Side-chain swaps in a minibinder designed against a Bacteroidota response regulator

The surface this binder covers is mostly one helix of the target, together with a neighbouring loop. Aspartates cluster at one end of the helix, leucines and a methionine form a greasy middle, and an arginine and a lysine sit at the other end. The target is a response regulator transcription factor from Bacteroidota, possibly a single domain of it, and the binder is a helical miniprotein of 80 residues. All structures and changes in binding described here are computed by a model, and none is measured.

Target sequence: MDQVKGIYDCIIVDDDDLDRLMLLSQVRKYPFLRVAGEFESAMDALEHIKANGEPDVLLLDVDMPEMSGLELRRQLLPIPACIFVTSHPEFAIDGFESAALDYIVKPLKADRFAKAMQRLEQFLSIHSKAELLDYTLGADTLFIKEGVNRVKLQLYDIVYLEALKDYTGIVTRQKKFNVLSPLGNLLKEPAFRNFVRIHRSYAIQKHYVEEISSRGVKVNEQVLPIGRSYKDSLEELFLK

Starting binder sequence: SRIEELFRKMAEGKSLEEFKELASQITSRDFARLLAERMDEGNREKADLNIRMVNAWRGLDEEPENAEIFAKAARAYLAQ

Predicted starting complex, target first:
Amino acid sequence: MDQVKGIYDCIIVDDDDLDRLMLLSQVRKYPFLRVAGEFESAMDALEHIKANGEPDVLLLDVDMPEMSGLELRRQLLPIPACIFVTSHPEFAIDGFESAALDYIVKPLKADRFAKAMQRLEQFLSIHSKAELLDYTLGADTLFIKEGVNRVKLQLYDIVYLEALKDYTGIVTRQKKFNVLSPLGNLLKEPAFRNFVRIHRSYAIQKHYVEEISSRGVKVNEQVLPIGRSYKDSLEELFLK
Amino acid sequence: SRIEELFRKMAEGKSLEEFKELASQITSRDFARLLAERMDEGNREKADLNIRMVNAWRGLDEEPENAEIFAKAARAYLAQ
């Protein structure tokens, strides 16, 4: 089974430099969060997300020029956790379509933020367990083209991915498939969030790992090499 | 820096009116730059001190005790 994500990516969006810095300083007190970016506008945040993928957590001011935090949240509803940090209590009271986990009124205070972080950590733990269960039950699928037919694969069943220039080989226990997409591009897609790149040519899933050694990572009776630039992050991820 | 010089002048502490005039010269941008230069990642006490200092500075005209809170925090900052 069955590892629950323990460190979650968050982004901070607030047009006030000082407020953004104060929020950043508070977030850094909590090791379950990693700041993936901080932005002074909703548009900059959207550009980042388009290029780099969705974070797990949004920390948003509401009152921002051009696009409000409420409007930004509406475009990012699939992101599981959103906390508003804002000067405007009136927007918290008036019925939200935003599905926010918490709403913090400025000035930011350490004790109020600690309470929000406690709720956030609990929420993310439950959310991650539910997603993992759905994944193991085959909820996440991929359609691929094989000749004239389309084949449906459960992402959980993929043992490893192999770079083949412009294609990526998808290796399951039963069969091997090819997808016309470079490995790097494929790994940026949300569907492939559970794959770990171990080499410029290989990515694996943790639940297939049988052994990690100096010779490589053993998955499904095969040993795959570990690239030098991936060695430290792989050790941190699997060994403690 | 400009804000550190202002803190130093405020620490000399000649009058409340002079203190508030010096504090009014601080911009949010200058404040953010100063705190970013000295941010100690993961230091909970320092992060909380910085928030209390900023909140007192922003509220100088709102509550009488904010001037004393800000002055105390600015002196602690300089002593680091």

Each variant makes one or two swaps in the reference, meaning the best design so far, and is compared with it. The starting binder is the first reference.

Q: Binder Gly42, in a loop, only grazes target Arg28, while binder Asn55, in helix 4, hydrogen-bonds to the backbone of target Leu108. What does G42Q+N55Y do?

A: The pair is predicted to destabilize the complex severely, and the reference stays. The model cannot place this variant reliably, so its contacts are unknown. Glutamine may restrict a loop that glycine leaves flexible, or tyrosine may break the hydrogen bond, but this variant alone cannot separate the two.

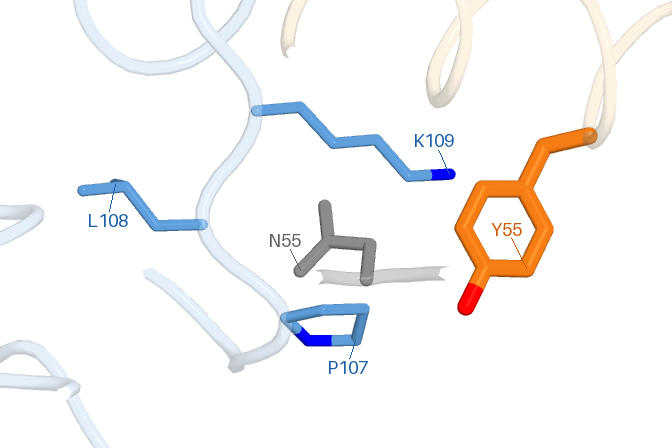
N55Y is overlaid on the reference pose near target Pro107, Leu108 and Lys109, with the old side chain gray, the new one orange and the target's residues blue. Only one of the repeated predictions is pictured each time, with dashes for its possible hydrogen bonds; the text counts only contacts that most of the models share.

Q: Binder Ser28, in helix 3, brushes target Leu18. Binder Ile51, in helix 4, rests against target Met22, Gln26 and Leu108. How does S28D+I51M fare?

A: Predicted binding is greatly reduced, and neither swap is kept. No dependable bound arrangement emerges. Aspartate brings a charge close to a hydrophobic leucine, and methionine replaces a branched side chain with a longer, floppier one. Either or both could be responsible.

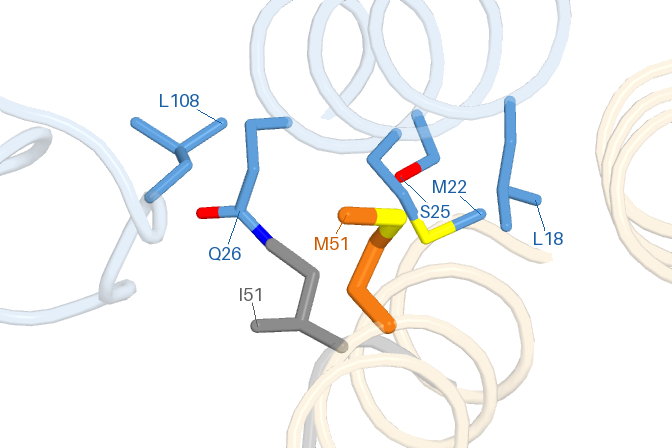
I51M is overlaid on the reference pose among target Leu18, Met22, Ser25, Gln26 and Leu108.

Q: What happens with N55Y alone, which replaces the binder asparagine bonded to the backbone of target Leu108 and leaves binder Gly42 as it is?

A: This variant ranks far lower and is dropped, with no trustworthy placement on the target. N55Y is therefore enough to account for the result of G42Q+N55Y, although that does not show G42Q to be harmless. A backbone partner has little freedom to move, so the short amide probably supplies a reach and angle that a bulky phenol ring cannot.

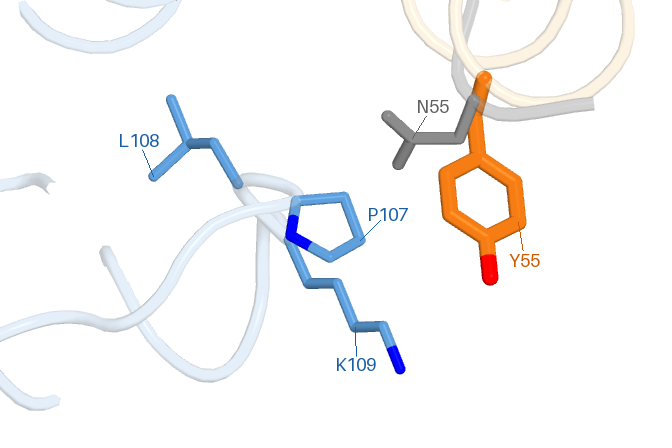
N55Y is superimposed on the reference pose beside target Pro107, Leu108 and Lys109.

Q: Binder Arg58, in helix 4, forms salt bridges with target Asp16 and Asp19. What follows from R58Q?

A: The swap is predicted to impair binding badly, so arginine stays. The variant's position on the target is uncertain. Glutamine is polar, but it is shorter and uncharged, and it presumably cannot stand in for a positive group that engages two carboxylates at once.

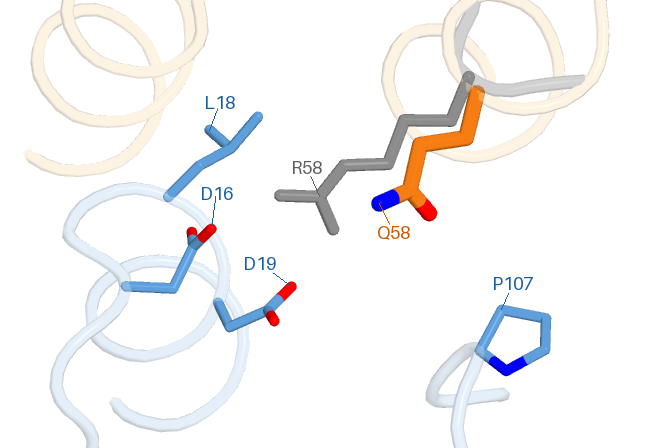
R58Q is overlaid on the reference pose near target Asp16, Leu18, Asp19 and Pro107.

Q: Binder Val54, also in helix 4, nestles against target Leu18 and Met22. What is the effect of V54S?

A: It is predicted to be very harmful and is not carried forward. The model settles on no reliable complex. Serine is smaller and polar, so it likely leaves the two greasy target side chains poorly covered while placing a hydroxyl where partners are scarce.

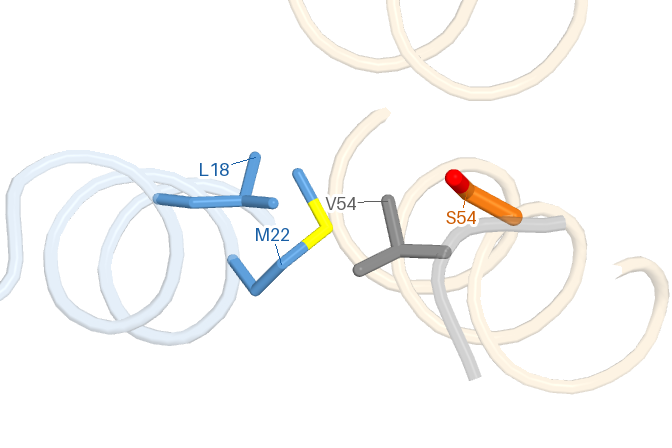
V54S is laid onto the reference pose next to target Leu18 and Met22.

Q: Binder Leu35, in helix 3, touches target Met22, and binder Met39, in a loop, lies across target Leu21, Ser25 and Arg28. Where does L35M+M39Y rank?

A: It ranks lower, though the drop is milder than the earlier ones, and the reference holds. Its contacts cannot be assigned with confidence. Both new side chains are largely nonpolar, which suggests a problem of shape, but the effect cannot be pinned on either swap.

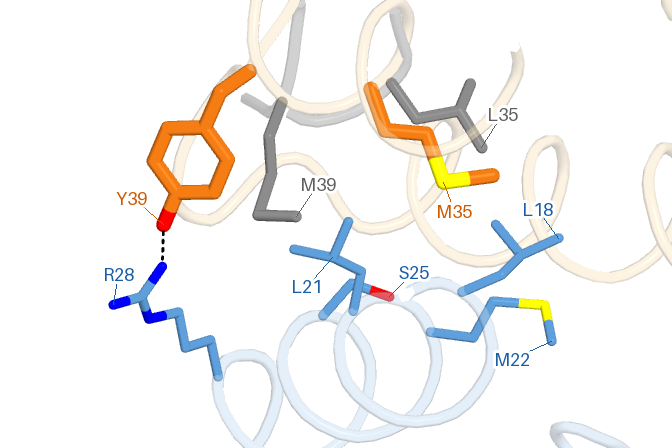
L35M+M39Y is shown with target Leu18, Leu21, Met22, Ser25 and Arg28.

Q: V54W puts tryptophan in place of the binder valine that meets target Leu18 and Met22. How does the complex respond?

A: Predicted binding is sharply reduced, so valine remains, and the variant has no convincing bound pose. The large indole probably crowds the interface. Taken with V54S, this suggests that the position needs both nonpolar character and a closely matched size.

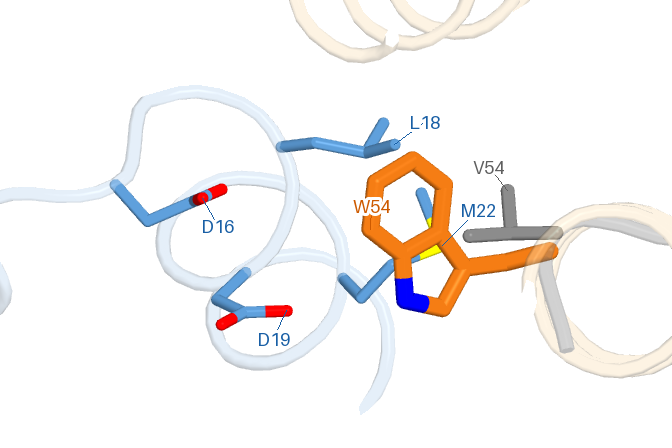
V54W is overlaid on the reference pose near target Asp16, Leu18, Asp19 and Met22.

Q: What does L35Y do to the design, given that binder Leu35 leans on target Met22?

A: It is predicted to destabilize the complex greatly and is discarded. Without a reliable pose, the cause is a guess. A rigid ring with a polar tip may fit poorly where leucine sits, either against the target or between the binder's own helices.

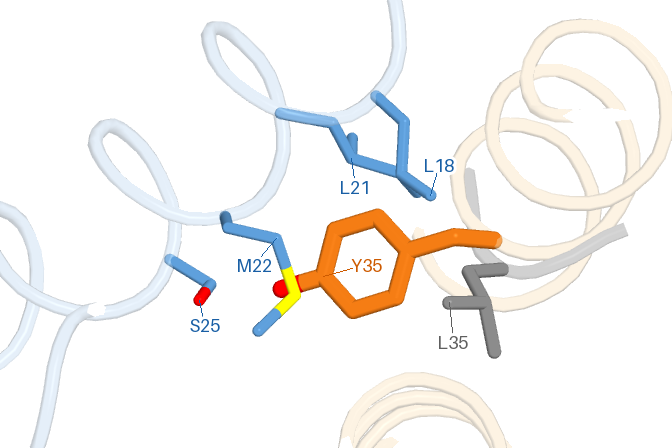
L35Y is shown with target Leu18, Leu21, Met22 and Ser25.

Q: Binder Arg44, in helix 4, lies against target Lys29 and hydrogen-bonds to its backbone, with the two positive charges close together. What comes of R44Q?

A: The swap is predicted to improve binding, and this variant becomes the reference. Binder Gln44 still touches target Lys29, but both the hydrogen bond and the pairing of like charges are gone. Relief from repulsion apparently outweighs the lost bond.

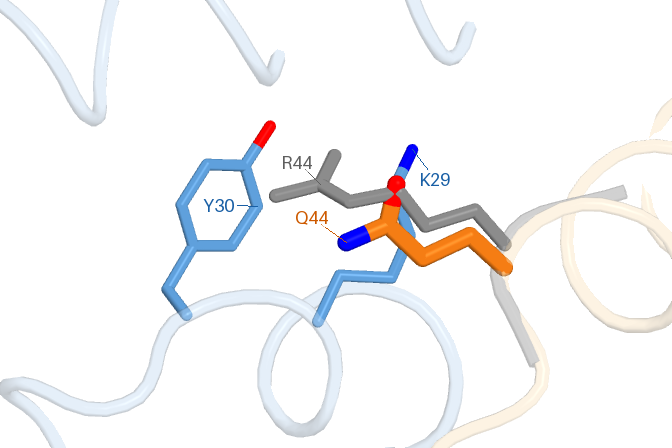
R44Q is shown beside target Lys29 and Tyr30.

Q: In the reference, which now carries R44Q, binder Ile51 contacts target Met22, Gln26 and Leu108. How does I51L compare?

A: It is predicted to stabilize the complex and joins R44Q in the reference. Binder Leu51 keeps those partners and also reaches target Lys109 and Ala110, while a contact between binder Ala47 and target Lys29 is lost. Leucine branches farther from the backbone than isoleucine, which may let it fill this space better, and it also tends to suit helices. The earlier methionine came with S28D, so its own fit here remains unknown.

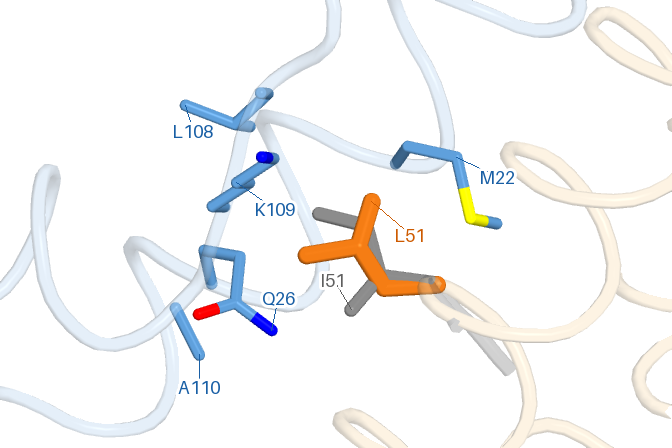
I51L is shown among target Met22, Gln26, Leu108, Lys109 and Ala110.

Q: Binder Ser28 sits against target Leu18 in the current reference. What is predicted for S28R?

A: The variant ranks far lower, and serine is retained. The binder's new arginine forms a salt bridge with target Asp16 in place of the contact with target Leu18. That exchange does not readily explain so large a drop. Perhaps the arginine disturbs the packing around the leucine, or competes with binder Arg58 for the same aspartate. A new salt bridge is no guarantee of a better prediction.

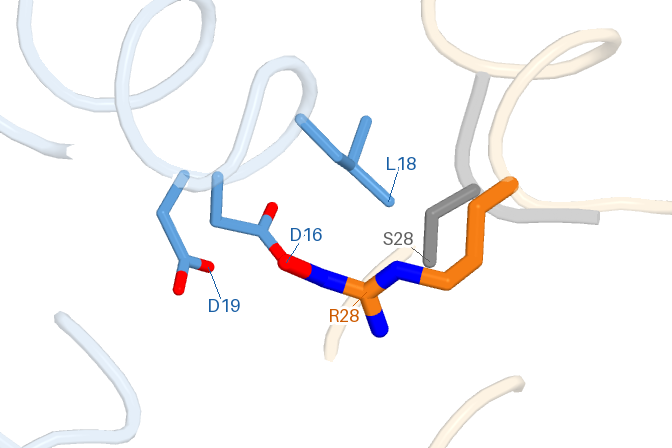
S28R is shown near target Asp16, Leu18 and Asp19.

Q: Binder Arg29, in helix 3, makes a salt bridge with target Asp17. What does R29K do?

A: Predicted binding is essentially unchanged, and the reference keeps its arginine. The binder's lysine makes the same salt bridge, so either positive side chain seems adequate here.

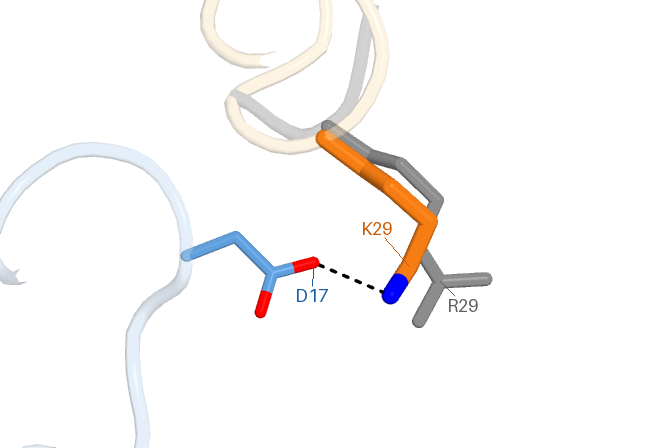
R29K is shown with target Asp17.

Q: Binder Phe31, in helix 3, presses on target Leu18, and binder Val54 touches both that leucine and target Met22. How does F31V+V54A fare?

A: Together the swaps are predicted to impair binding heavily, and both are rejected. The model finds no dependable placement. Each swap trims a nonpolar side chain, which plausibly leaves target Leu18 underpacked, although their separate shares are unknown.

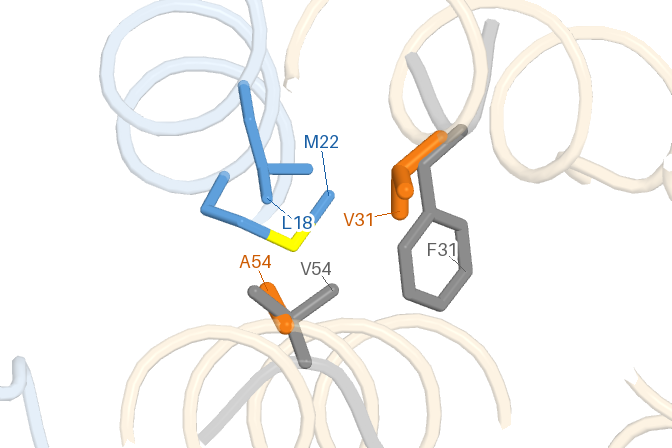
F31V+V54A is shown beside target Leu18 and Met22.

Q: Binder Gly13, in a loop, has no consistent contact with the target, and binder Ala36, in helix 3, touches target Leu21. What is the result of G13Y+A36R?

A: Predicted binding is improved, and both swaps enter the reference alongside R44Q and I51L. Binder Arg36 keeps the contact with target Leu21 and adds a salt bridge to target Glu38, although it also comes near the positive charge of target Arg20. Binder Ala47 regains its contact with target Lys29, and binder Tyr13 finds no lasting partner on the target. The new salt bridge is a plausible source of the gain, but neither swap is tested alone, so tyrosine may contribute through the binder's own fold.

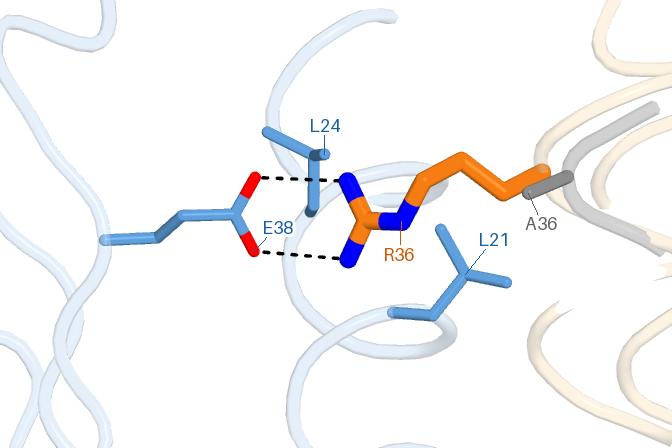
A36R is shown with target Leu21, Leu24 and Glu38.

Q: Binder Arg33 lies in helix 3 and makes no persistent contact with the target. What happens with R33A?

A: The swap is predicted to be harmless but brings no clear gain, so it is not adopted. Alanine does not engage the target either, which suggests that this position adds little to the interface.

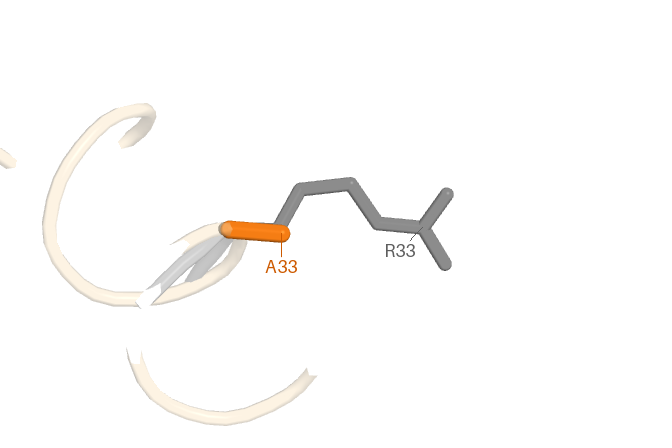
R33A is shown with no target residue near enough to be drawn.

The best design overall is G13Y+A36R+R44Q+I51L. It ranks far higher than the starting binder, and its interface is predicted with confidence.

Final binder sequence: SRIEELFRKMAEYKSLEEFKELASQITSRDFARLLRERMDEGNQEKADLNLRMVNAWRGLDEEPENAEIFAKAARAYLAQ

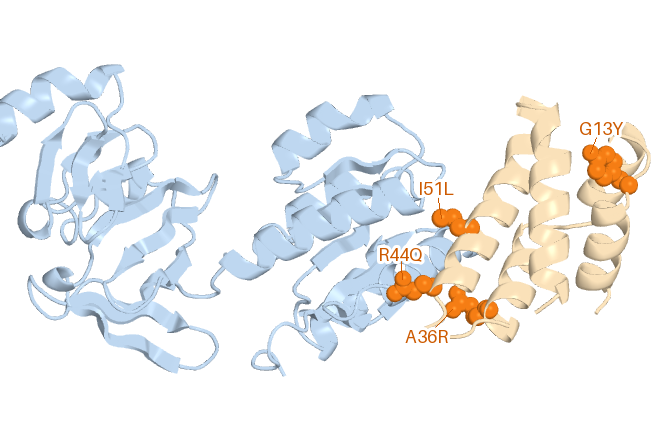
The whole final complex is shown with the target pale blue, the binder pale orange and the side chains that differ from the start as orange spheres.

Against this target, the predictions favor a closely fitted nonpolar centre. Binder Phe31, Ala32, Val54 and Trp57 gather around target Leu18, binder Met39 covers target Leu21, and binder Leu51 spans from target Met22 to Leu108, Lys109 and Ala110. Leucine is preferred to isoleucine at binder position 51, and position 54 appears to need a compact hydrophobe, with valine far ahead of serine or tryptophan.

Around that centre, they favor polar groups matched to the target's own. At the acidic end, binder Arg58 pairs with target Asp16 and Asp19, and either arginine or lysine at binder position 29 pairs with target Asp17. At the basic end, binder Glu41 and Asp48 meet target Arg28 and Lys29, though neither is varied, and neutral glutamine outranks arginine at binder position 44. Binder Asn55 offers a short amide to the backbone of target Leu108. Binder Arg36 reaches target Glu38, with a predicted benefit seen only together with G13Y.

The predictions argue against tyrosine at binder positions 35 and 55, arginine at position 28, trading the charge at position 58 for glutamine, and shrinking positions 31 and 54 together. They favor keeping the central packing snug, preserving the backbone hydrogen bond and adjusting charge at the edges.